The target is the bacterial protein PhnA.

Target sequence: MVVKDSNGNQLNDGDSVSVIKDLSPKGAPTIKRGTKVKIRLTDNEEEVEGKVNGSMMVLRVEFLKKL

Starting antibody Fv, with heavy (HC) and light (LC) chains each numbered sequentially: VH: QVQLVQSGAEVKKPGASVKVSCETSGYKITSAVMSWVRQAPGHGLEWMGWINPKLGKTNYAQKLQGRVTMTTDTSTSTAYMELRSLRSDDTAVYYCARAAQDSGTMYYWGQGTLVTVSS VL: DIQMTQSPSSVSASVGDRVTITCRASQGISDFLAWFQHKPGKAPKLLIYAADILESGVPSRFSGSGSGTDFTLTISSLQPEDFATYYCQQDYNDSHTFGQGTRLEIK

Predicted complex (target, then binder):
């Protein structure tokens, strides 16, 4: 399984990404464009996990850019 | 693959309650938001609310406040929507929809559950 | 709540036609807008999210555009299977309001 960012670049555990647009998670504060997140992979190639604003958050890879 | 399988059709009398289940597979139920949407005959889609099980939070449409409860059971990977004090205008097809945790986008939908409320 | 108003309420068109459906929000919602296709007896199907991102498996004849308050769904070459009702939906805040729907009938 290969997980890719919004530009098609491969993502791996421990990579840093930047959020490419504002996101509106339900029941949590807005994630602003440019927010940096250290990620880990999941079992789903469309999603990664990372700590955002103090909480672990599942993020869609099409909204992420590998730094 | 993500799948959402809902409980079967129900017929209820006014004043009763209904609890629709949505059994999930192909993901951890805590990794997403579960939204509920209904459509009455001859009407459009109406958002009912969501539950975010990771954060332990819900938000319900104002029209349904006080009559709706949304829950999840992580041990059975099942979401529930209970609507109380049913009226005839609650007759609708009820859908569960798995929404992304970071945005609320509804990527996957259950097959729908017809609830008929009649005297 | 943010109201979403679709236009037109219905449209009748021929196979091969270009069809445009619009959606207007009662306040700015940035790009937090999705489009759904809904056929009788079936669950709604996500077509477009974040105003212009095509969902996986959706034919490329579908496209979305817009930001702020005004949004457009376009079908560039109508196919027989595109007969359906189309809904826009905002997810800008914790409330997920749908538009009233646009019924597309194919001649």
């Amino acid at each position: 399984m290969v997980v890719k960012d919004s530009n098609g670049n491969q993502l791996n555990d421990g990579d840093s990404v930047s959020v490419i647009k504002d996101l509106s998670p339900k029941g949590a504060p807005t994630i602003k464009r440019g927010t940096k997140v250290k990620i880990r992979l999941t079992d789903n190639e469309e999603e990664v996990e990372g700590k955002v604003n103090g909480s672990m958050m599942v993020l869609r890879v099409e909204f992420l850019k590998k730094l | 693959q993500v799948q959402l399988v809902q409980s079967g059709a129900e017929v209820k009398k006014p004043g009763a309650s209904v609890k629709v289940s949505c059994e999930t597979s192909g993901y951890k139920i805590t990794s997403a938001v579960m939204s509920w949407v209904r459509q009455a005959p001859g009407h459009g889609l109406e958002w009912m609310g969501w539950i975010n099980p990771k954060l332990g939070k819900t938000n319900y449409a104002q029209k349904l406040q006080g009559r709706v409860t949304m829950t999840t059971d992580t041990s059975t990977s099942t979401a529930y929507m209970e609507l109380r004090s049913l009226r005839s205008d609650d007759t609708a097809v009820y859908y569960c929809a798995r929404a992304a945790q970071d945005s609320g986008t509804m990527y996957y939908w259950g097959q729908g559950t017809l609830v008929t409320v009649s005297s | 709540d943010i109201q979403m108003t679709q236009s037109p309420s219905s449209v009748s068109a021929s196979v091969g036609d270009r069809v445009t459906i619009t959606c207007r929000a009662s306040q700015g919602i940035s790009d937090f807008l999705a489009w759904f296709q809904h056929k009788p007896g079936k669950a709604p199907k996500l077509l477009i999210y974040a105003a212009d991102i095509l969902e996986s498996g959706v034919p490329s004849r579908f496209s979305g555009s817009g930001s702020g308050t005004d949004f457009t769904l376009t079908i560039s070459s109508l196919q027989p299977e595109d007969f359906a009702t189309y809904y826009c939906q905002q997810d800008y805040n914790d409330s997920h309001t749908f538009g009233q729907g646009t019924r597309l009938e194919i001649k």

All structures and binding outcomes here come from computer prediction, not measurement.

## Step 1: HC Trp50

Q: HC Trp50 rests against target Lys26 and Gly27. What happens on mutating HC Trp50 to Tyr?

A: The variant is predicted to bind far worse than the starting design, which remains the running best. No reliable complex emerges, perhaps because the smaller ring cannot adequately support this target loop.

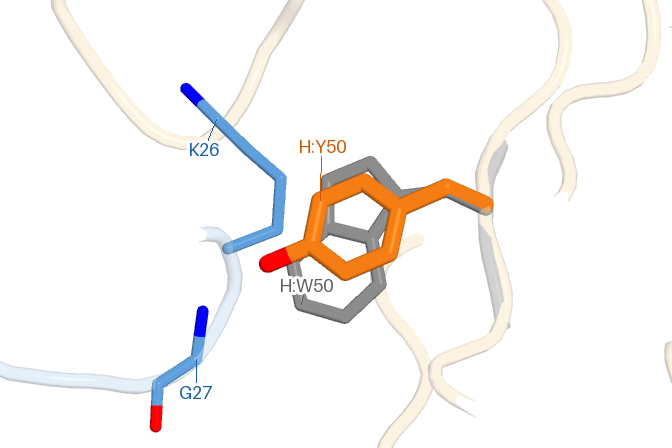
HC Trp50 to Tyr, overlaid on the earlier pose, with the old side chain gray, the new one orange, and target Lys26 and Gly27 blue. Here and below, any dashes link polar atoms that lie close in one sampled model; the text follows the consensus of the predictions, so the two can differ.

## Step 2: LC Tyr49

Q: Framework residue LC Tyr49 touches target Glu62 and Phe63, hydrogen bonding to the glutamate. How does LC Tyr49 to Lys fare?

A: Predicted binding is about the same, so Tyr stays. Lysine forms a salt bridge with target Glu62 but sits near the positive target Arg60, and other contacts shift. Gains and losses may cancel.

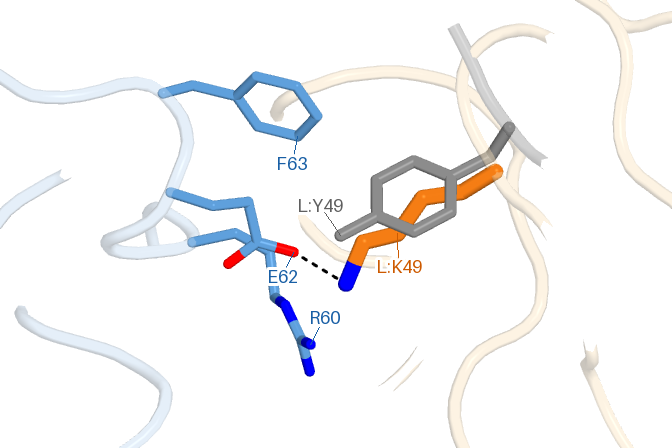
LC Tyr49 to Lys, with target Arg60, Glu62 and Phe63.

## Step 3: HC Ser103

Q: The backbone of HC Ser103, in CDR-H3, hydrogen bonds to target Lys26. What does HC Ser103 to Tyr do?

A: This mutant is predicted to bind much worse and is dropped. Its placement becomes uncertain, suggesting that an aromatic ring is too bulky here.

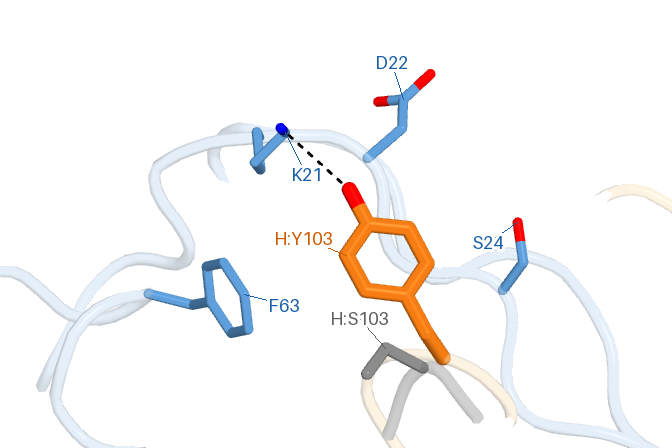
HC Ser103 to Tyr, with target Lys21, Asp22, Ser24 and Phe63.

## Step 4: HC Asp102

Q: HC Asp102 touches target Leu23, Leu59 and Arg60, and hydrogen bonds to the target backbone at Ser24 and Arg60. What about HC Asp102 to Met?

A: Predicted binding is far worse, so Asp stays. No convincing arrangement is found. Methionine is longer and cannot replace the side-chain bond to target Arg60, which probably helps anchor CDR-H3.

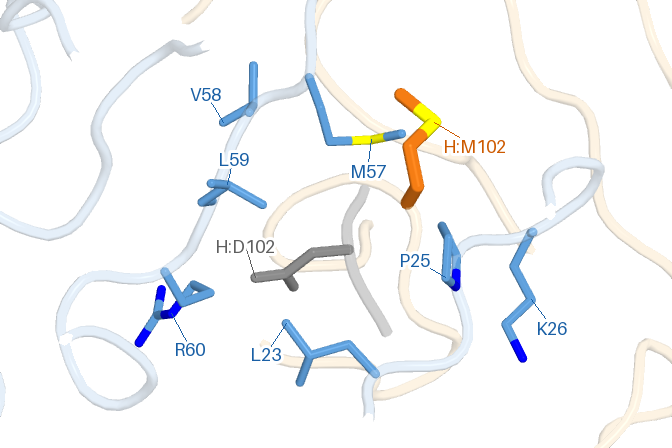
HC Asp102 to Met, overlaid on the earlier pose, with target residues including Leu23, Leu59 and Arg60.

## Step 5: HC Ser103 again

Q: What follows from HC Ser103 to Thr, at the position whose backbone bonds to target Lys26?

A: The design is predicted to bind better and becomes the running best. The backbone bond survives, and both HC Thr103 and LC Ile53 now touch target Phe63. One added methyl group seems to fill space too tight for tyrosine.

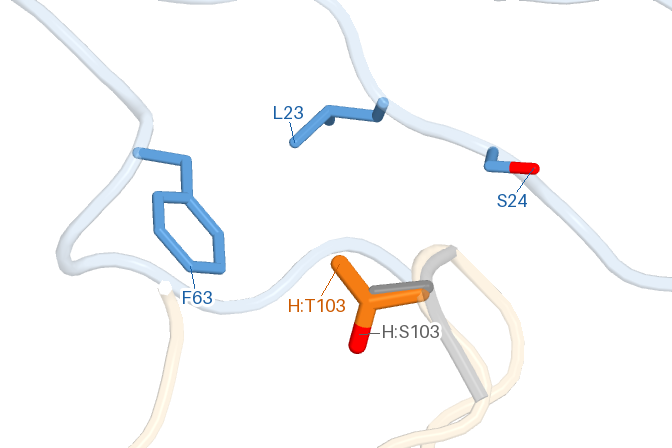
HC Ser103 to Thr, with target Leu23, Ser24 and Phe63.

## Step 6: LC Asp94

Q: LC Asp94, in CDR-L3, hydrogen bonds to the backbone of target Gly27. What does LC Asp94 to Asn change?

A: Little changes in predicted binding, and Asp is retained. Asparagine only grazes target residues 25 to 27, and HC Trp50 loses contact with target Gly27. The original bond apparently contributes little.

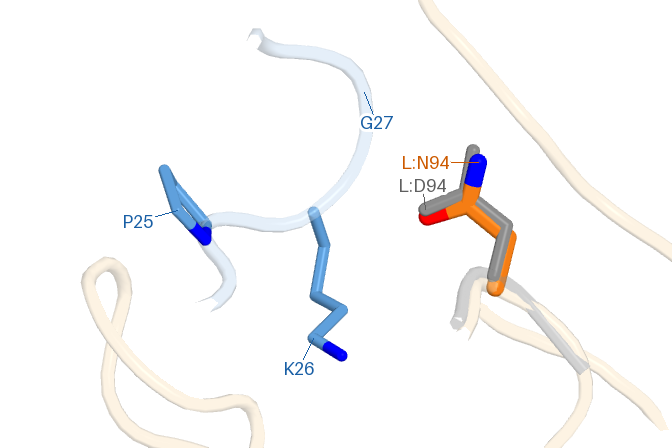
LC Asp94 to Asn, with target Pro25, Lys26 and Gly27.

## Step 7: HC Gly104

Q: HC Gly104, in CDR-H3, just brushes target Lys26. How does HC Gly104 to Ala turn out?

A: With alanine, the antibody is predicted to bind far worse, so Gly stays. There is no dependable pose. The loop may need glycine's unusual backbone angles, or lack room for a side chain.

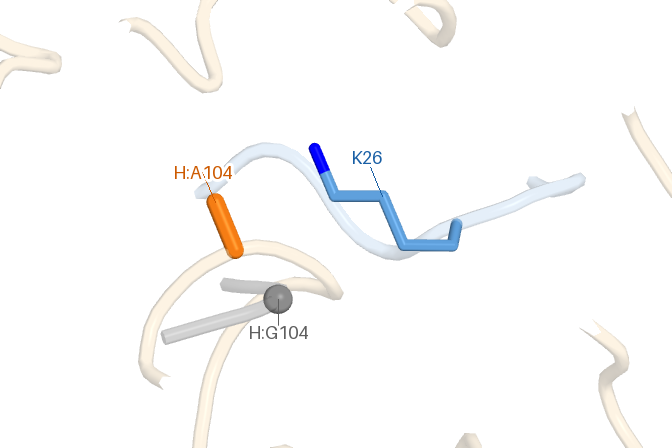
HC Gly104 to Ala, overlaid on the earlier pose, with target Lys26.

## Step 8: HC Leu55 and LC Asp31

Q: HC Leu55 touches target Gly27, while LC Asp31 forms a salt bridge with target Lys21. What comes of combining HC Leu55 to Val with LC Asp31 to Tyr?

A: The double mutant is predicted to bind much worse and is discarded. It cannot be placed reliably. Shorter reach or the lost charge pair could be responsible, but the effects cannot be separated.

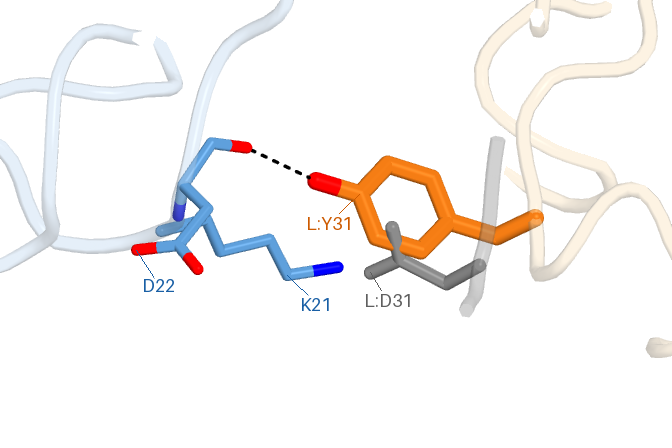
LC Asp31 to Tyr, with target Lys21 and Asp22.

## Step 9: HC Ser31

Q: HC Ser31, in CDR-H1, makes glancing contact with target Val58. What is the effect of HC Ser31 to Thr?

A: Far worse binding is predicted, and Ser remains. Threonine gains a backbone hydrogen bond with target Val58, but the light chain loses contacts with target Asp22, Leu23 and Ser24. The local gain may come with a costly shift of the whole target.

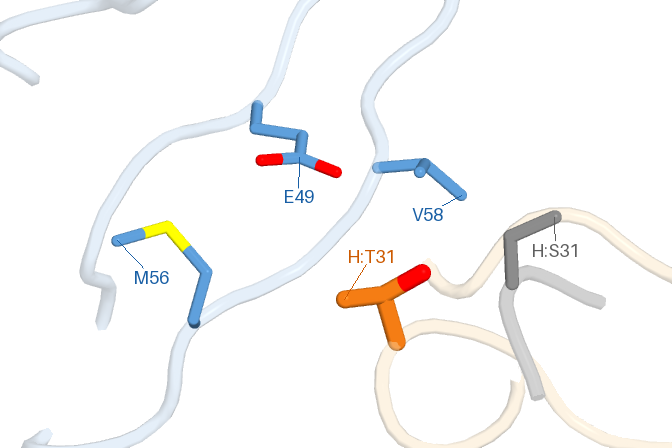
HC Ser31 to Thr, with target Glu49, Met56 and Val58.

## Step 10: HC Val33

Q: HC Val33, in CDR-H1, lies against target Lys26. What happens with HC Val33 to Glu?

A: It is predicted to bind far worse and is set aside. No trustworthy complex results. Although glutamate could pair with lysine, burying its charge here may cost more than pairing returns.

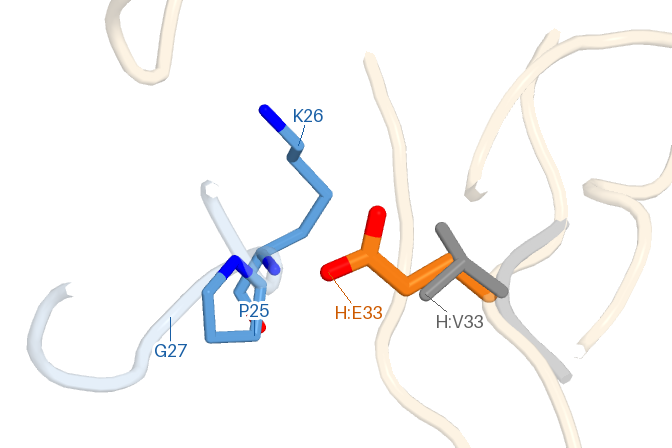
HC Val33 to Glu, overlaid on the earlier pose, with target Pro25, Lys26 and Gly27.

## Step 11: HC Leu55

Q: HC Leu55 meets target Gly27 from CDR-H2. How does HC Leu55 to Phe compare?

A: The prediction is for much worse binding, so Leu stays. The binding geometry becomes uncertain, possibly because a rigid ring fits this loop less well than leucine does.

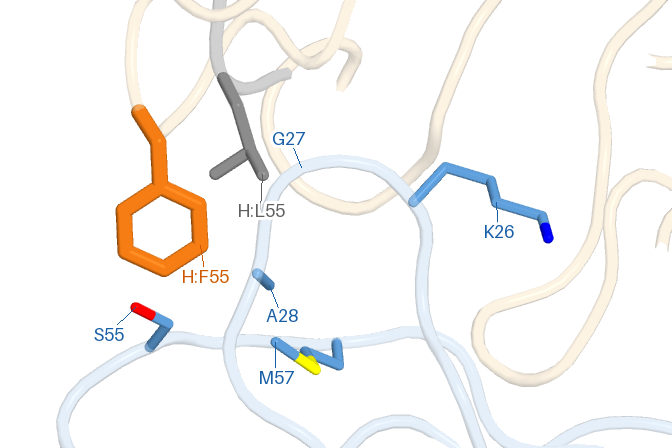
HC Leu55 to Phe, with target residues including Lys26, Gly27 and Ala28.

## Step 12: HC Gln101

Q: HC Gln101, in CDR-H3, touches target Met57 and Val58 and hydrogen bonds to the latter's backbone. What about HC Gln101 to Leu?

A: The mutant is predicted to bind worse and is not kept. Leucine still touches target Val58 and gains a backbone bond with target Lys26. Losing the amide's bond to the target strand probably outweighs this.

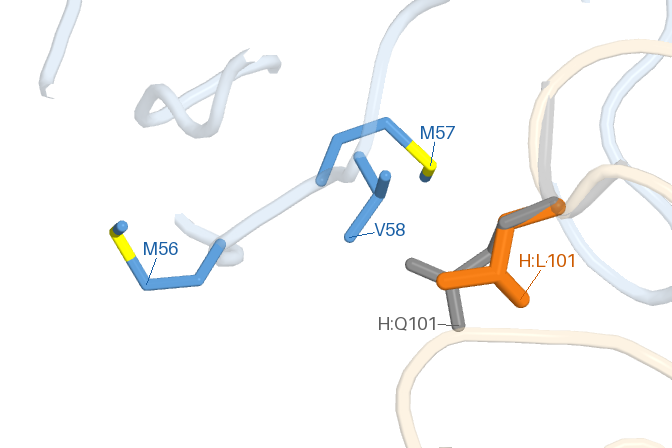
HC Gln101 to Leu, with target Met56, Met57 and Val58.

## Step 13: HC Tyr107

Q: HC Tyr107, in CDR-H3, leans on target Arg60 and hydrogen bonds to target Glu62. What does HC Tyr107 to Phe do?

A: This version is predicted to bind far better and becomes the running best. The ring still meets target Arg60, while the hydrogen bond disappears. Contacts alone do not explain the gain; perhaps stripping water from the hydroxyl costs more than its bond repays.

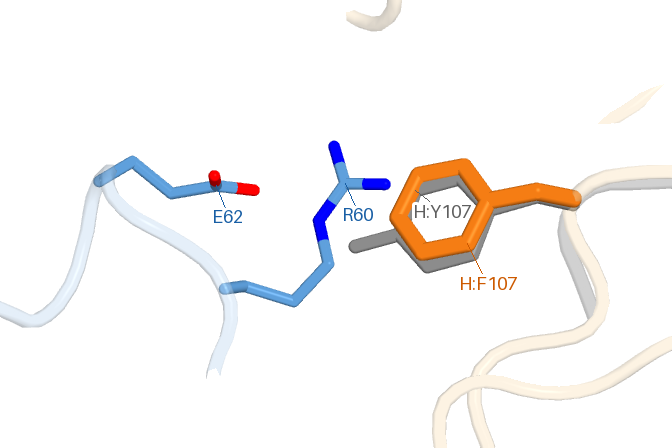
HC Tyr107 to Phe, with target Arg60 and Glu62.

## Step 14: LC Tyr92

Q: The backbone of LC Tyr92, in CDR-L3, hydrogen bonds to target Ser24. How does LC Tyr92 to Lys fare?

A: Predicted binding holds roughly level, and Tyr stays. HC Lys54 gains a salt bridge with target Glu49. The backbone bond persists, which may explain why the swap is tolerated.

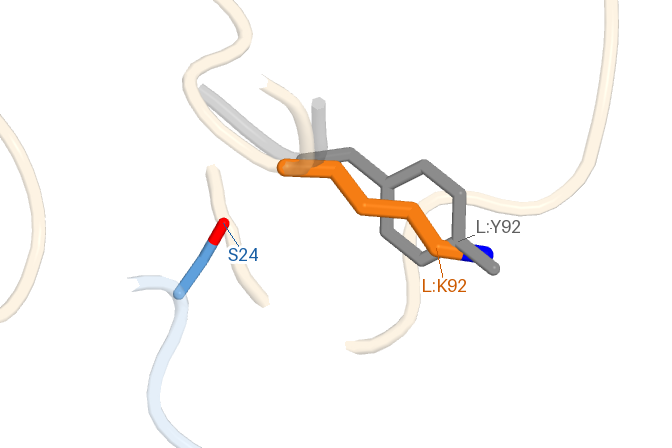
LC Tyr92 to Lys, with target Ser24.

## Step 15: HC Phe107 and LC Phe32

Q: HC Phe107 touches target Arg60, and LC Phe32 covers target Asp22, Leu23 and Ser24. What follows from HC Phe107 to His plus LC Phe32 to His?

A: The pair is predicted to bind worse, so both phenylalanines remain. HC His107 still meets target Arg60, but LC His32 only skims the target. Reduced packing is a plausible cause, though neither mutation is tested alone.

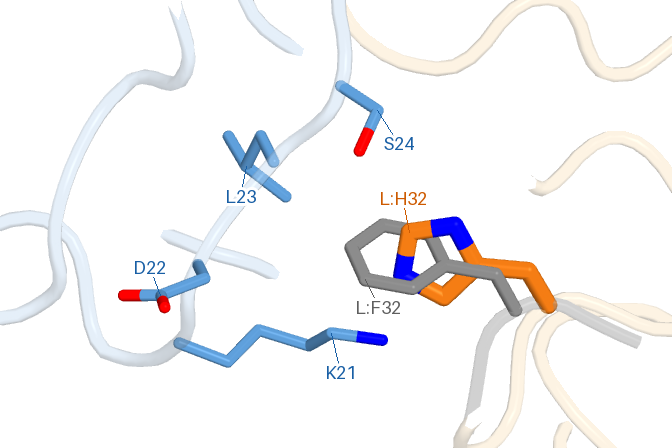
LC Phe32 to His, with target Lys21, Asp22, Leu23 and Ser24.

## Step 16: LC Asp91 and LC His96

Q: In CDR-L3, LC Asp91 hydrogen bonds through its backbone to target Lys26, which LC His96 also touches and bonds to. What results from LC Asp91 to Leu with LC His96 to Leu?

A: The combination is predicted to bind better and becomes the running best. LC Leu91 keeps the backbone bond and LC Leu96 keeps only the packing, while HC Val33 and HC Thr103 lose their contacts with the lysine. Nonpolar surroundings may suit its long carbon chain, but the credit belongs to the pair.

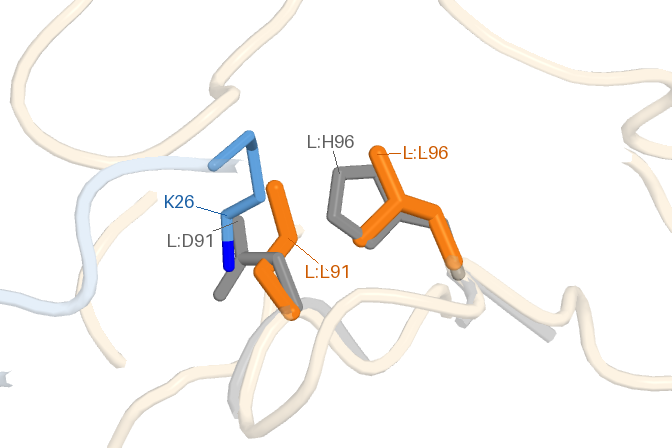
LC Asp91 to Leu and LC His96 to Leu, with target Lys26.

## Step 17: HC Lys57

Q: HC Lys57, in CDR-H2, touches target Gly27 and hydrogen bonds to its backbone. What does HC Lys57 to Gln change?

A: The variant is predicted to bind about equally well, and Lys stays. Glutamine makes both contacts, suggesting that the charge is dispensable.

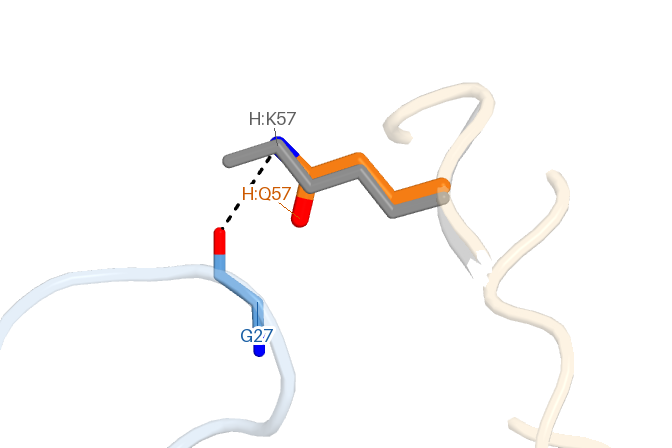
HC Lys57 to Gln, with target Gly27.

## What the predictions favor

The best design comes from step 16 and is predicted to bind far better than the start. It carries HC Ser103 to Thr, HC Tyr107 to Phe, LC Asp91 to Leu and LC His96 to Leu.

Final sequence: VH: QVQLVQSGAEVKKPGASVKVSCETSGYKITSAVMSWVRQAPGHGLEWMGWINPKLGKTNYAQKLQGRVTMTTDTSTSTAYMELRSLRSDDTAVYYCARAAQDTGTMFYWGQGTLVTVSS VL: DIQMTQSPSSVSASVGDRVTITCRASQGISDFLAWFQHKPGKAPKLLIYAADILESGVPSRFSGSGSGTDFTLTISSLQPEDFATYYCQQLYNDSLTFGQGTRLEIK

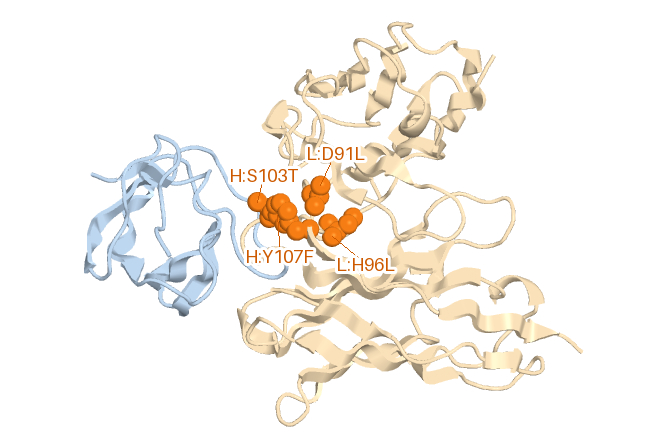
The final complex, with the target pale blue, the binder pale orange and the mutated side chains as orange spheres.

Around target Lys26 and Gly27, the predictions favor nonpolar packing from HC Trp50, HC Leu55 and LC Leu96, alongside backbone hydrogen bonds from CDR-L3. Along the target strand from Val58 to Arg60, they favor polar side chains that bond to backbone, namely HC Gln101 and HC Asp102. Target Arg60 pairs best with a plain aromatic ring at HC 107, and target Phe63 with a small branched residue at HC 103.

They disfavor large groups at HC 103, added bulk at HC 31, 55 and 104, a smaller ring at HC 50, a negative charge at HC 33, and nonpolar replacements at HC 101 and 102. Variants that add a salt bridge bring no predicted gain.